# A minibinder for a DUF59 domain-containing protein

Our target is a DUF59 domain-containing protein from Actinomycetes, possibly just one domain of it. The site combines an exposed strand edge with a neighbouring helical surface, and we approach it with a 65-residue minibinder. Every structure and outcome here reflects how a prediction model sees the interface, and none comes from an experiment.

Target: MPSVDLDEQKALDVALGGLVLRELSEDDGVAHLTIEIGRSGLPCVTVTSGTRPLMLPSDELLEAACRLADAHERAGTGLTGAAYRFEKQPSGRWSMAGDFTYAG

Starting binder: SKLKIYDAEWKDANGKTHYATLYVKLNDDGNIESFYFEFDKDAADDAVVEFESVDGKVTLTPREN

The two are predicted to dock like this:
Amino acid sequence: MPSVDLDEQKALDVALGGLVLRELSEDDGVAHLTIEIGRSGLPCVTVTSGTRPLMLPSDELLEAACRLADAHERAGTGLTGAAYRFEKQPSGRWSMAGDFTYAG
Amino acid sequence: SKLKIYDAEWKDANGKTHYATLYVKLNDDGNIESFYFEFDKDAADDAVVEFESVDGKVTLTPREN
Repeated sequence: MPSVDLDEQKALDVALGGLVLRELSEDDGVAHLTIEIGRSGLPCVTVTSGTRPLMLPSDELLEAACRLADAHERAGTGLTGAAYRFEKQPSGRWSMAGDFTYAG
Repeated sequence: SKLKIYDAEWKDANGKTHYATLYVKLNDDGNIESFYFEFDKDAADDAVVEFESVDGKVTLTPREN
């Protein structure tokens, strides 16, 4: 079955994470990135943080979201969405989790 | 879905190397369903903005299958 290589998927995820975290304020301890991929293949990107309920995604973040969408289109996986959660740990480092949805 | 565990490694834009444990669930079609990065307990306390990977490269080494 076609799939995106896990190494490639993680590289895309890490790139997305860095672009989100760079936009956060020092007071943020949580953030969410949602990427929705419609029939056109163009991603719709939403970013929120603990201090900002709706952020305007940077051009770089939109570009990285497009790379995620393109990788799944090339592989034919049917990806329709990716939801990422970021949480600042007591150490000061950030954790990252992701959940993916596919056309059924 | 089955849980798979990897050791993840990448370099940030400052050249510093990051290590984490990656937990991945795959669905029955073999596509990624979910993942979670967990930093190793013994890792040095690192600065907050270190998820940026130079050239977008992440190295994954599987832990036992």

At the outset, the binder's third strand pairs with the target's edge through backbone hydrogen bonds to Met96, Gly98 and Phe100. Other binder side chains rest against the target's helical residues Leu6, Lys10 and Val14. Each trial makes one or more substitutions in the parent, the best binder so far, and is judged against it.

## The paired strand and its surroundings

Trial 1 is F39L+S53D, and the predicted effect is neutral. Binder Phe39 lies against the target's Arg93 and Trp94, whereas leucine touches Met96 and forms a backbone hydrogen bond with Trp94. The pose shifts, bringing binder Glu38 and Asp40 into salt bridges with Arg93 but losing packing on the target's Leu21 and Val14. Gains and losses may cancel.

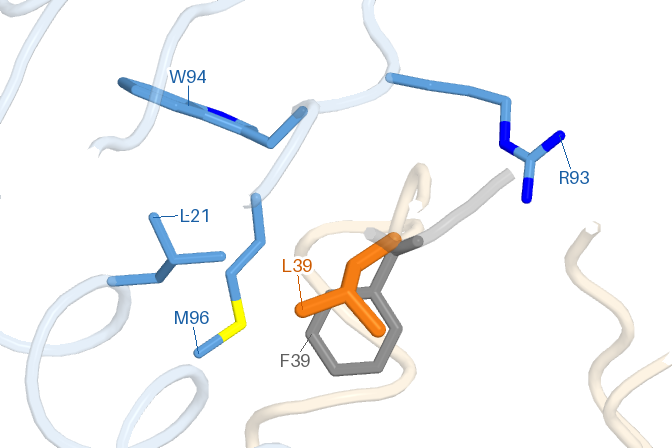
F39L near target Leu21, Arg93, Trp94 and Met96, with the old binder laid onto the new pose, the old side chain gray, the new one orange and target residues blue. Only one of the repeated predictions is pictured each time, with dashes for its possible hydrogen bonds; the text counts only contacts that most of the models share.

Trial 2, Y19W+E52D, also has a neutral predicted effect. The binder loses a backbone hydrogen bond from position 19 to target Arg93, and position 52 stops grazing target Gly18. Neither contact seems essential.

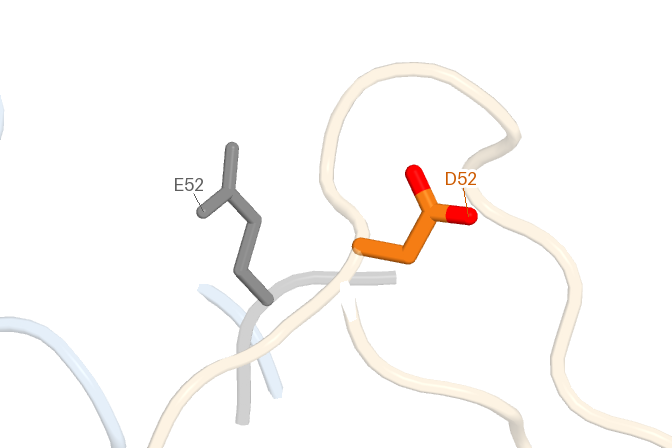
E52D, with the old binder laid onto the new pose and no target residue close enough to draw.

For trial 3, L22I+F35H+L60A, the predicted effect is strongly negative. In the parent, Phe35 nestles among the target's Lys10, Asp13, Tyr84, Met96, Ala97, Gly98 and Phe100, while Leu22 and Leu60 lean on the helix. The variant cannot be placed with confidence. A more polar ring and a shortened side chain could both weaken packing, but we cannot separate the substitutions.

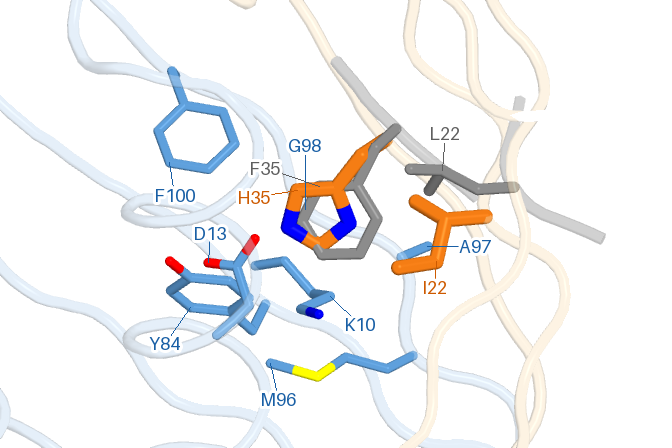
F35H and L22I with target Lys10, Asp13, Tyr84, Met96 and Phe100.

Trial 4 is S34P alone, with a strongly negative predicted effect. Binder Ser34 touches target Asp99 and sits between residues that hydrogen-bond to the target's strand. Proline lacks an amide hydrogen and restricts the backbone, so it probably distorts the pairing. No reliable pose emerges.

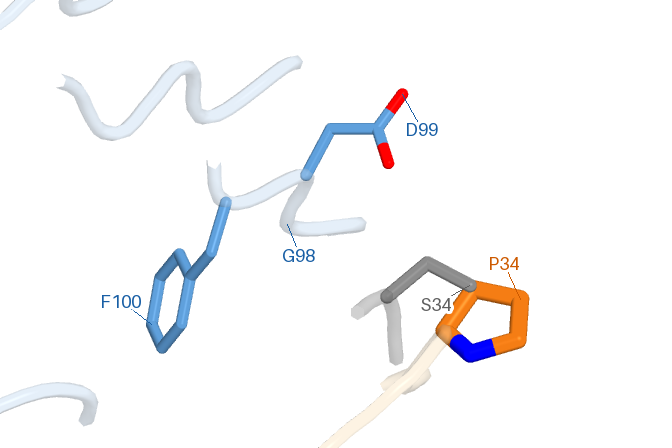
S34P beside target Gly98, Asp99 and Phe100.

## Between the helix and the strand edge

In trial 5, I32K+E52Q, the predicted effect is negative. Binder Ile32 normally contacts the target's Gln9 and Phe100 and makes a backbone hydrogen bond to Tyr102, while Glu52 is peripheral. The pose becomes uncertain, plausibly because a charged lysine suits that partly nonpolar patch poorly, though it is not tested alone.

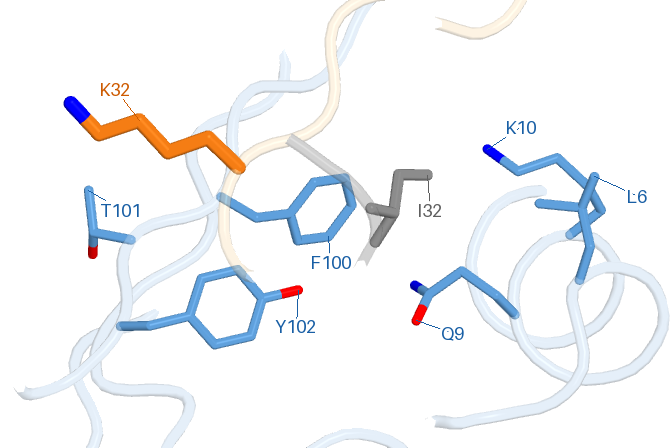
I32K near target Gln9, Phe100 and Tyr102, with the variant laid onto the earlier pose.

Trial 6 brings V24F+L60F, and the predicted effect is negative. Binder Val24 and Leu60 both touch target Leu6, and Leu60 also reaches Lys10. Two bulky rings may crowd this helix, although without a dependable pose that remains a guess.

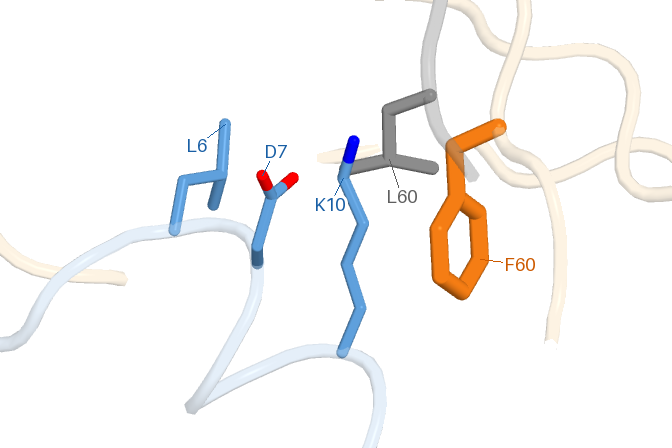
L60F with target Leu6, Asp7 and Lys10.

With F35V+Y36S, trial 7 has a strongly negative predicted effect. Valine has far less reach than the binder's Phe35, and serine removes the ring that lies on target Ser95. The model finds no convincing placement.

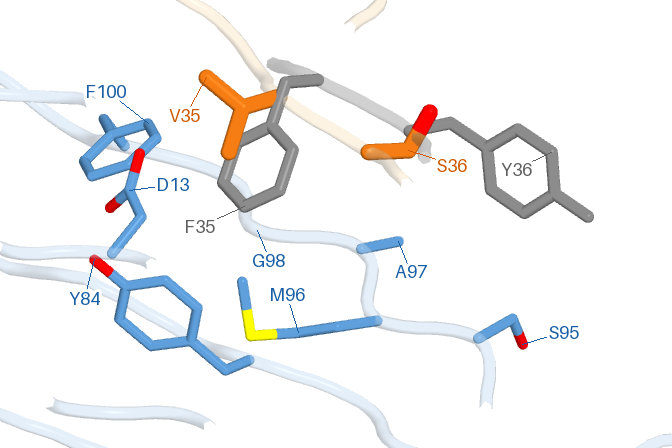
F35V and Y36S with target Asp13, Tyr84, Ser95, Met96 and Phe100.

Trial 8 combines L22E+V24I+F37V, for a strongly negative predicted effect. The original side chains contact the target's Lys10, Leu6, and Val14 with Met96, respectively. The variant has no trustworthy pose. Burying a glutamate could be costly even near a lysine, but the other substitutions may contribute.

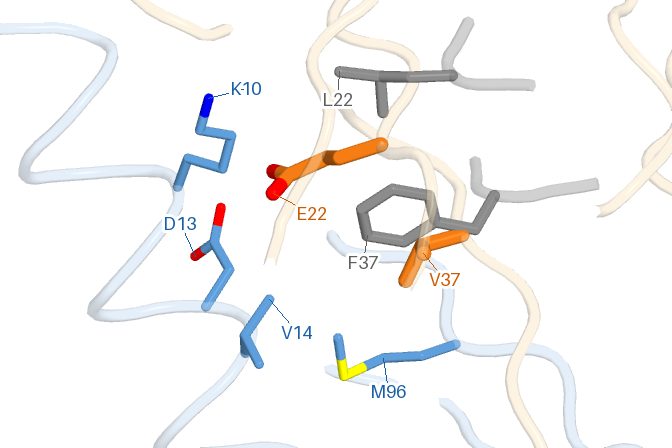
F37V and L22E with target Lys10, Asp13, Val14 and Met96.

Trial 9 takes Y36S alone, and the predicted effect is neutral. Binder position 36 simply trades contact with target Ser95 for Ala97. The tyrosine ring appears dispensable, which points to F35V as the main problem in trial 7.

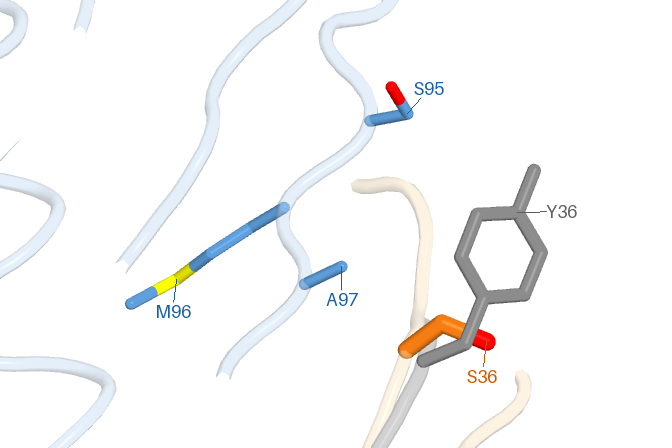
Y36S beside target Ser95, Met96 and Ala97.

The predicted effect of trial 10, F35Y+F39Y, is strongly negative. Each ring gains only a hydroxyl, yet no confident placement survives. The enclosed setting of binder position 35, near target Tyr84 and Phe100, may leave no room for one, though F39Y is not ruled out.

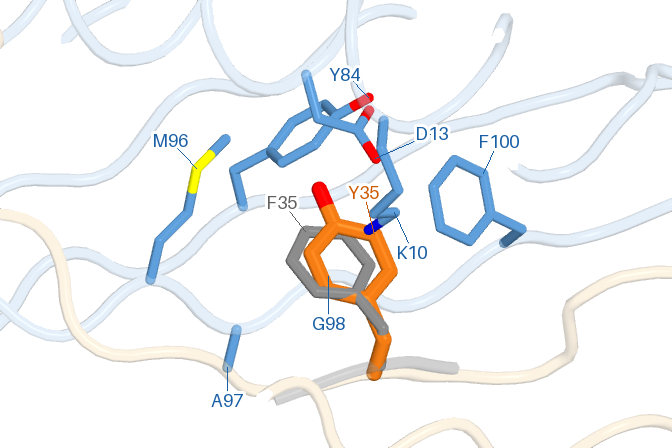
F35Y among target Asp13, Tyr84, Met96 and Phe100.

## The ends of the pairing and the helical face

Trial 11 is F37L+F39E, and the predicted effect is positive. Binder Leu37 keeps the backbone bond with target Met96 but gives up the phenylalanine's packing on Val14 and Met96. Binder Glu39 only brushes the target's Arg93 and Trp94. An acid near arginine might help, but no salt bridge appears, and the contacts do not explain the gain. This becomes the parent.

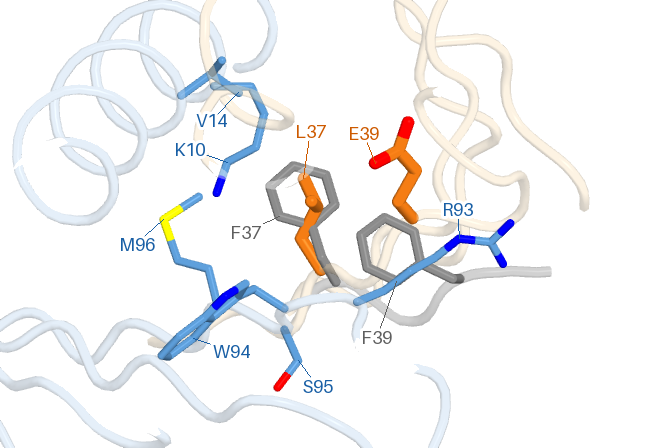
F37L and F39E with target Val14, Arg93, Trp94 and Met96.

For trial 12, I32P+A43E+E50P, the predicted effect is positive. Binder Pro32 retains the isoleucine's contacts and adds target Val4. Binder Pro50 settles on the target's Leu21 and Trp94, where glutamate made no steady contact, while position 43 stays marginal. Binder Asn31 gains a hydrogen bond to Val4's backbone, although Val24 and Phe35 lose some helix contact. These prolines sit in loops, where they may steady the backbone while supplying nonpolar surface. All three substitutions carry forward.

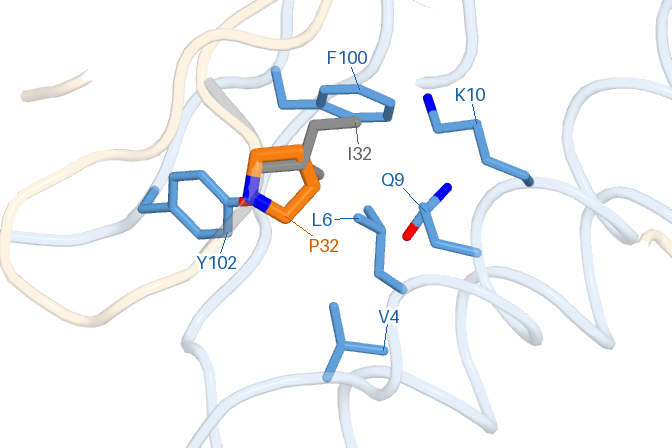
I32P with target Val4, Gln9, Phe100 and Tyr102.

Trial 13, V24A+F35L+E52K, has a strongly negative predicted effect. Here we can inspect a pose: binder Leu35 keeps its backbone bond with target Gly98 but no longer reaches Tyr84 or Met96. Binder Lys52 puts a positive charge near target Arg22, and Ala24 loses a faint contact with target Leu6. An underfilled pocket and charge repulsion could both matter.

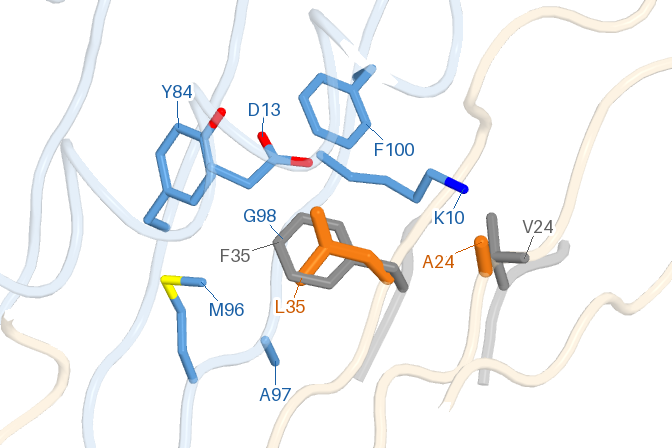
F35L and V24A with target Asp13, Tyr84, Met96 and Phe100.

In trial 14, L22A+P62E, the predicted effect is positive. Binder position 22 withdraws almost entirely from target Lys10, which binder Leu37 now contacts, and binder Leu26 replaces Tyr6 against target Leu6. Position 62 has no steady contact before or after. The smaller alanine may let its neighbours repack, though the pair shares the credit. We keep both.

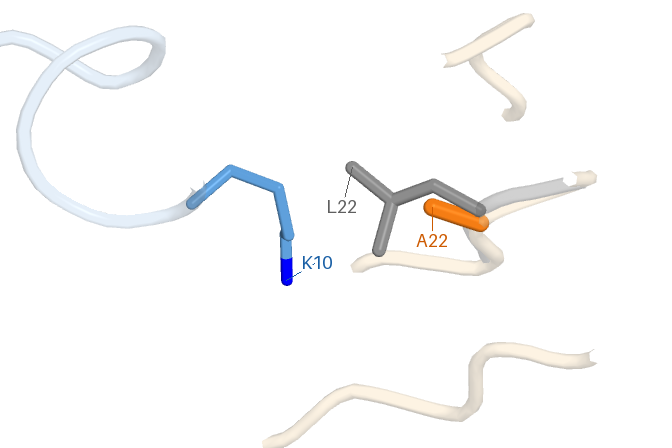
L22A beside target Lys10.

## The rim of the interface

Trial 15 is G30L+D45L, with a neutral predicted effect. Binder position 30 still only skims the target's Ser3 and Leu6, as position 45 does Arg93. Binder Pro32 picks up Leu6, but the new leucines seem to find little to bury themselves against.

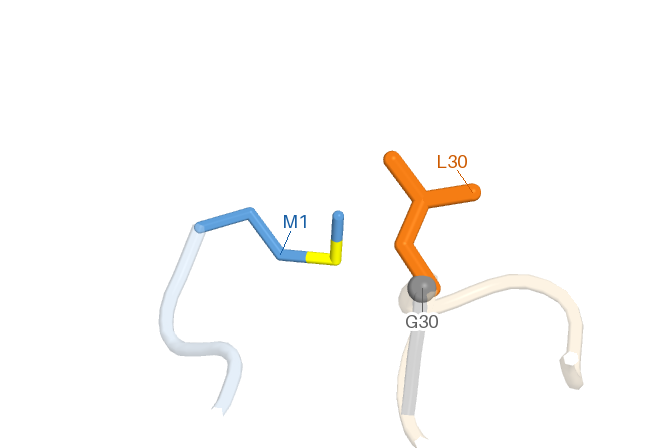
G30L near target Met1.

The predicted effect of trial 16, S53N, is positive. Serine and asparagine both just graze target Val14, and binder Phe51 loses a contact with target Ser95. The contacts offer no explanation, although asparagine may suit the loop's shape. This is the new parent.

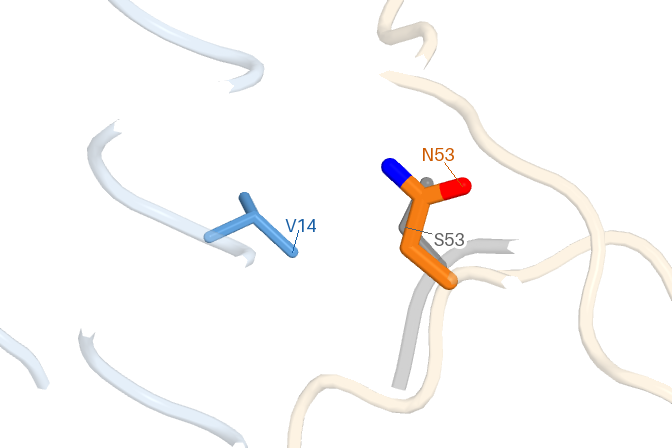
S53N near target Val14.

For trial 17, H18R+Y23W, the predicted effect is positive. Neither position, on the binder's second strand, holds a steady target contact before or after. Binder Glu39, however, gains a backbone hydrogen bond to target Arg93, suggesting an indirect effect through the binder's own sheet. Both substitutions stay.

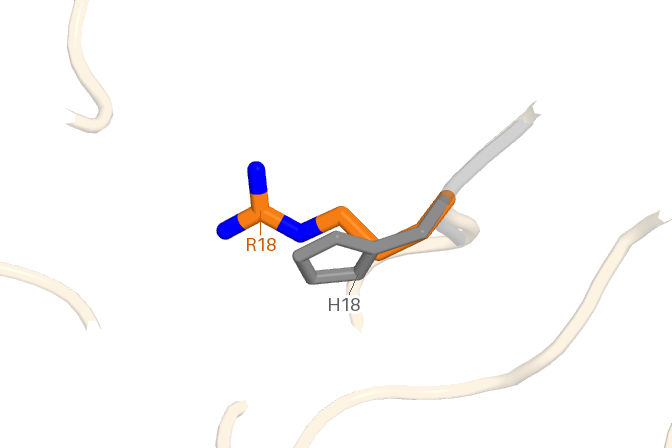
H18R, with no target residue close enough to draw.

Trial 18, E33D+K41F, has a neutral predicted effect. Binder Asp33 preserves the backbone bond with target Phe100, which needs no particular side-chain length. Phe41 makes lighter contact with target Arg93 than lysine does, and small packing changes elsewhere may offset each other. The parent stands.

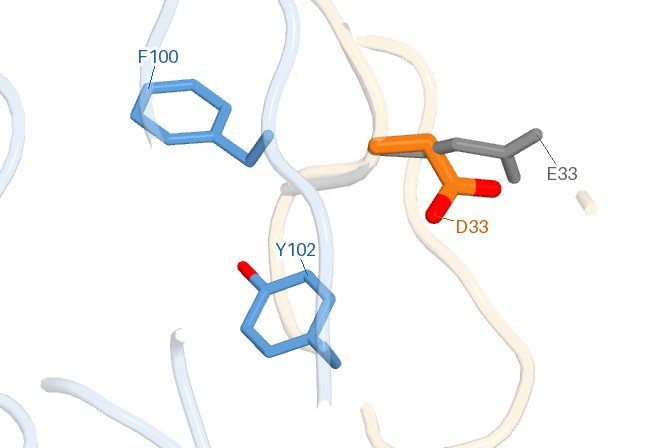
E33D beside target Phe100 and Tyr102.

## The whole interface

The best design comes from trial 17 and carries H18R+L22A+Y23W+I32P+F37L+F39E+A43E+E50P+S53N+P62E. It is predicted to be far better than the start, with a confidently modelled interface.

Final binder: SKLKIYDAEWKDANGKTRYATAWVKLNDDGNPESFYLEEDKDEADDAVVPFENVDGKVTLTEREN

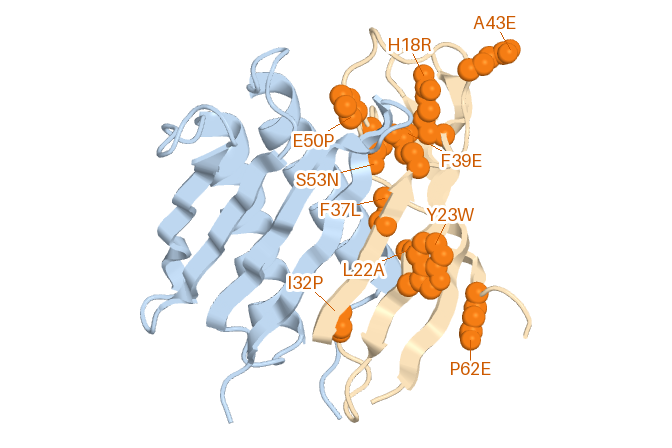
The final complex, target pale blue and binder pale orange, with side chains that differ from the start as orange spheres.

So what do the predictions favor? First, an intact strand pairing, with binder positions 33, 35 and 37 bonded to the target's Phe100, Gly98 and Met96, and no proline at 34. Second, phenylalanine at 35, reaching the target's Tyr84, Met96 and Phe100. Every variant replacing it fares much worse, though each carries other substitutions too.

Around that core, they favor nonpolar cover for the helices: binder Leu26 and Leu60 on target Leu6, Trp10 and Val58 on Val14, and Pro50 and Phe51 on Leu21 and Trp94. Modest side chains suffice at binder positions 22 and 37. At the ends of the pairing, binder Asn31 and Pro32 hold the target's N-terminal region and Tyr102, while residues 39 to 41 meet Arg93. Positions 33 and 36 tolerate smaller side chains.

Less firmly, since the evidence comes from combined substitutions, the predictions argue against charges at binder positions 22 and 32, bulky rings at 24 and 60 together, and a positive charge facing the target's Arg22.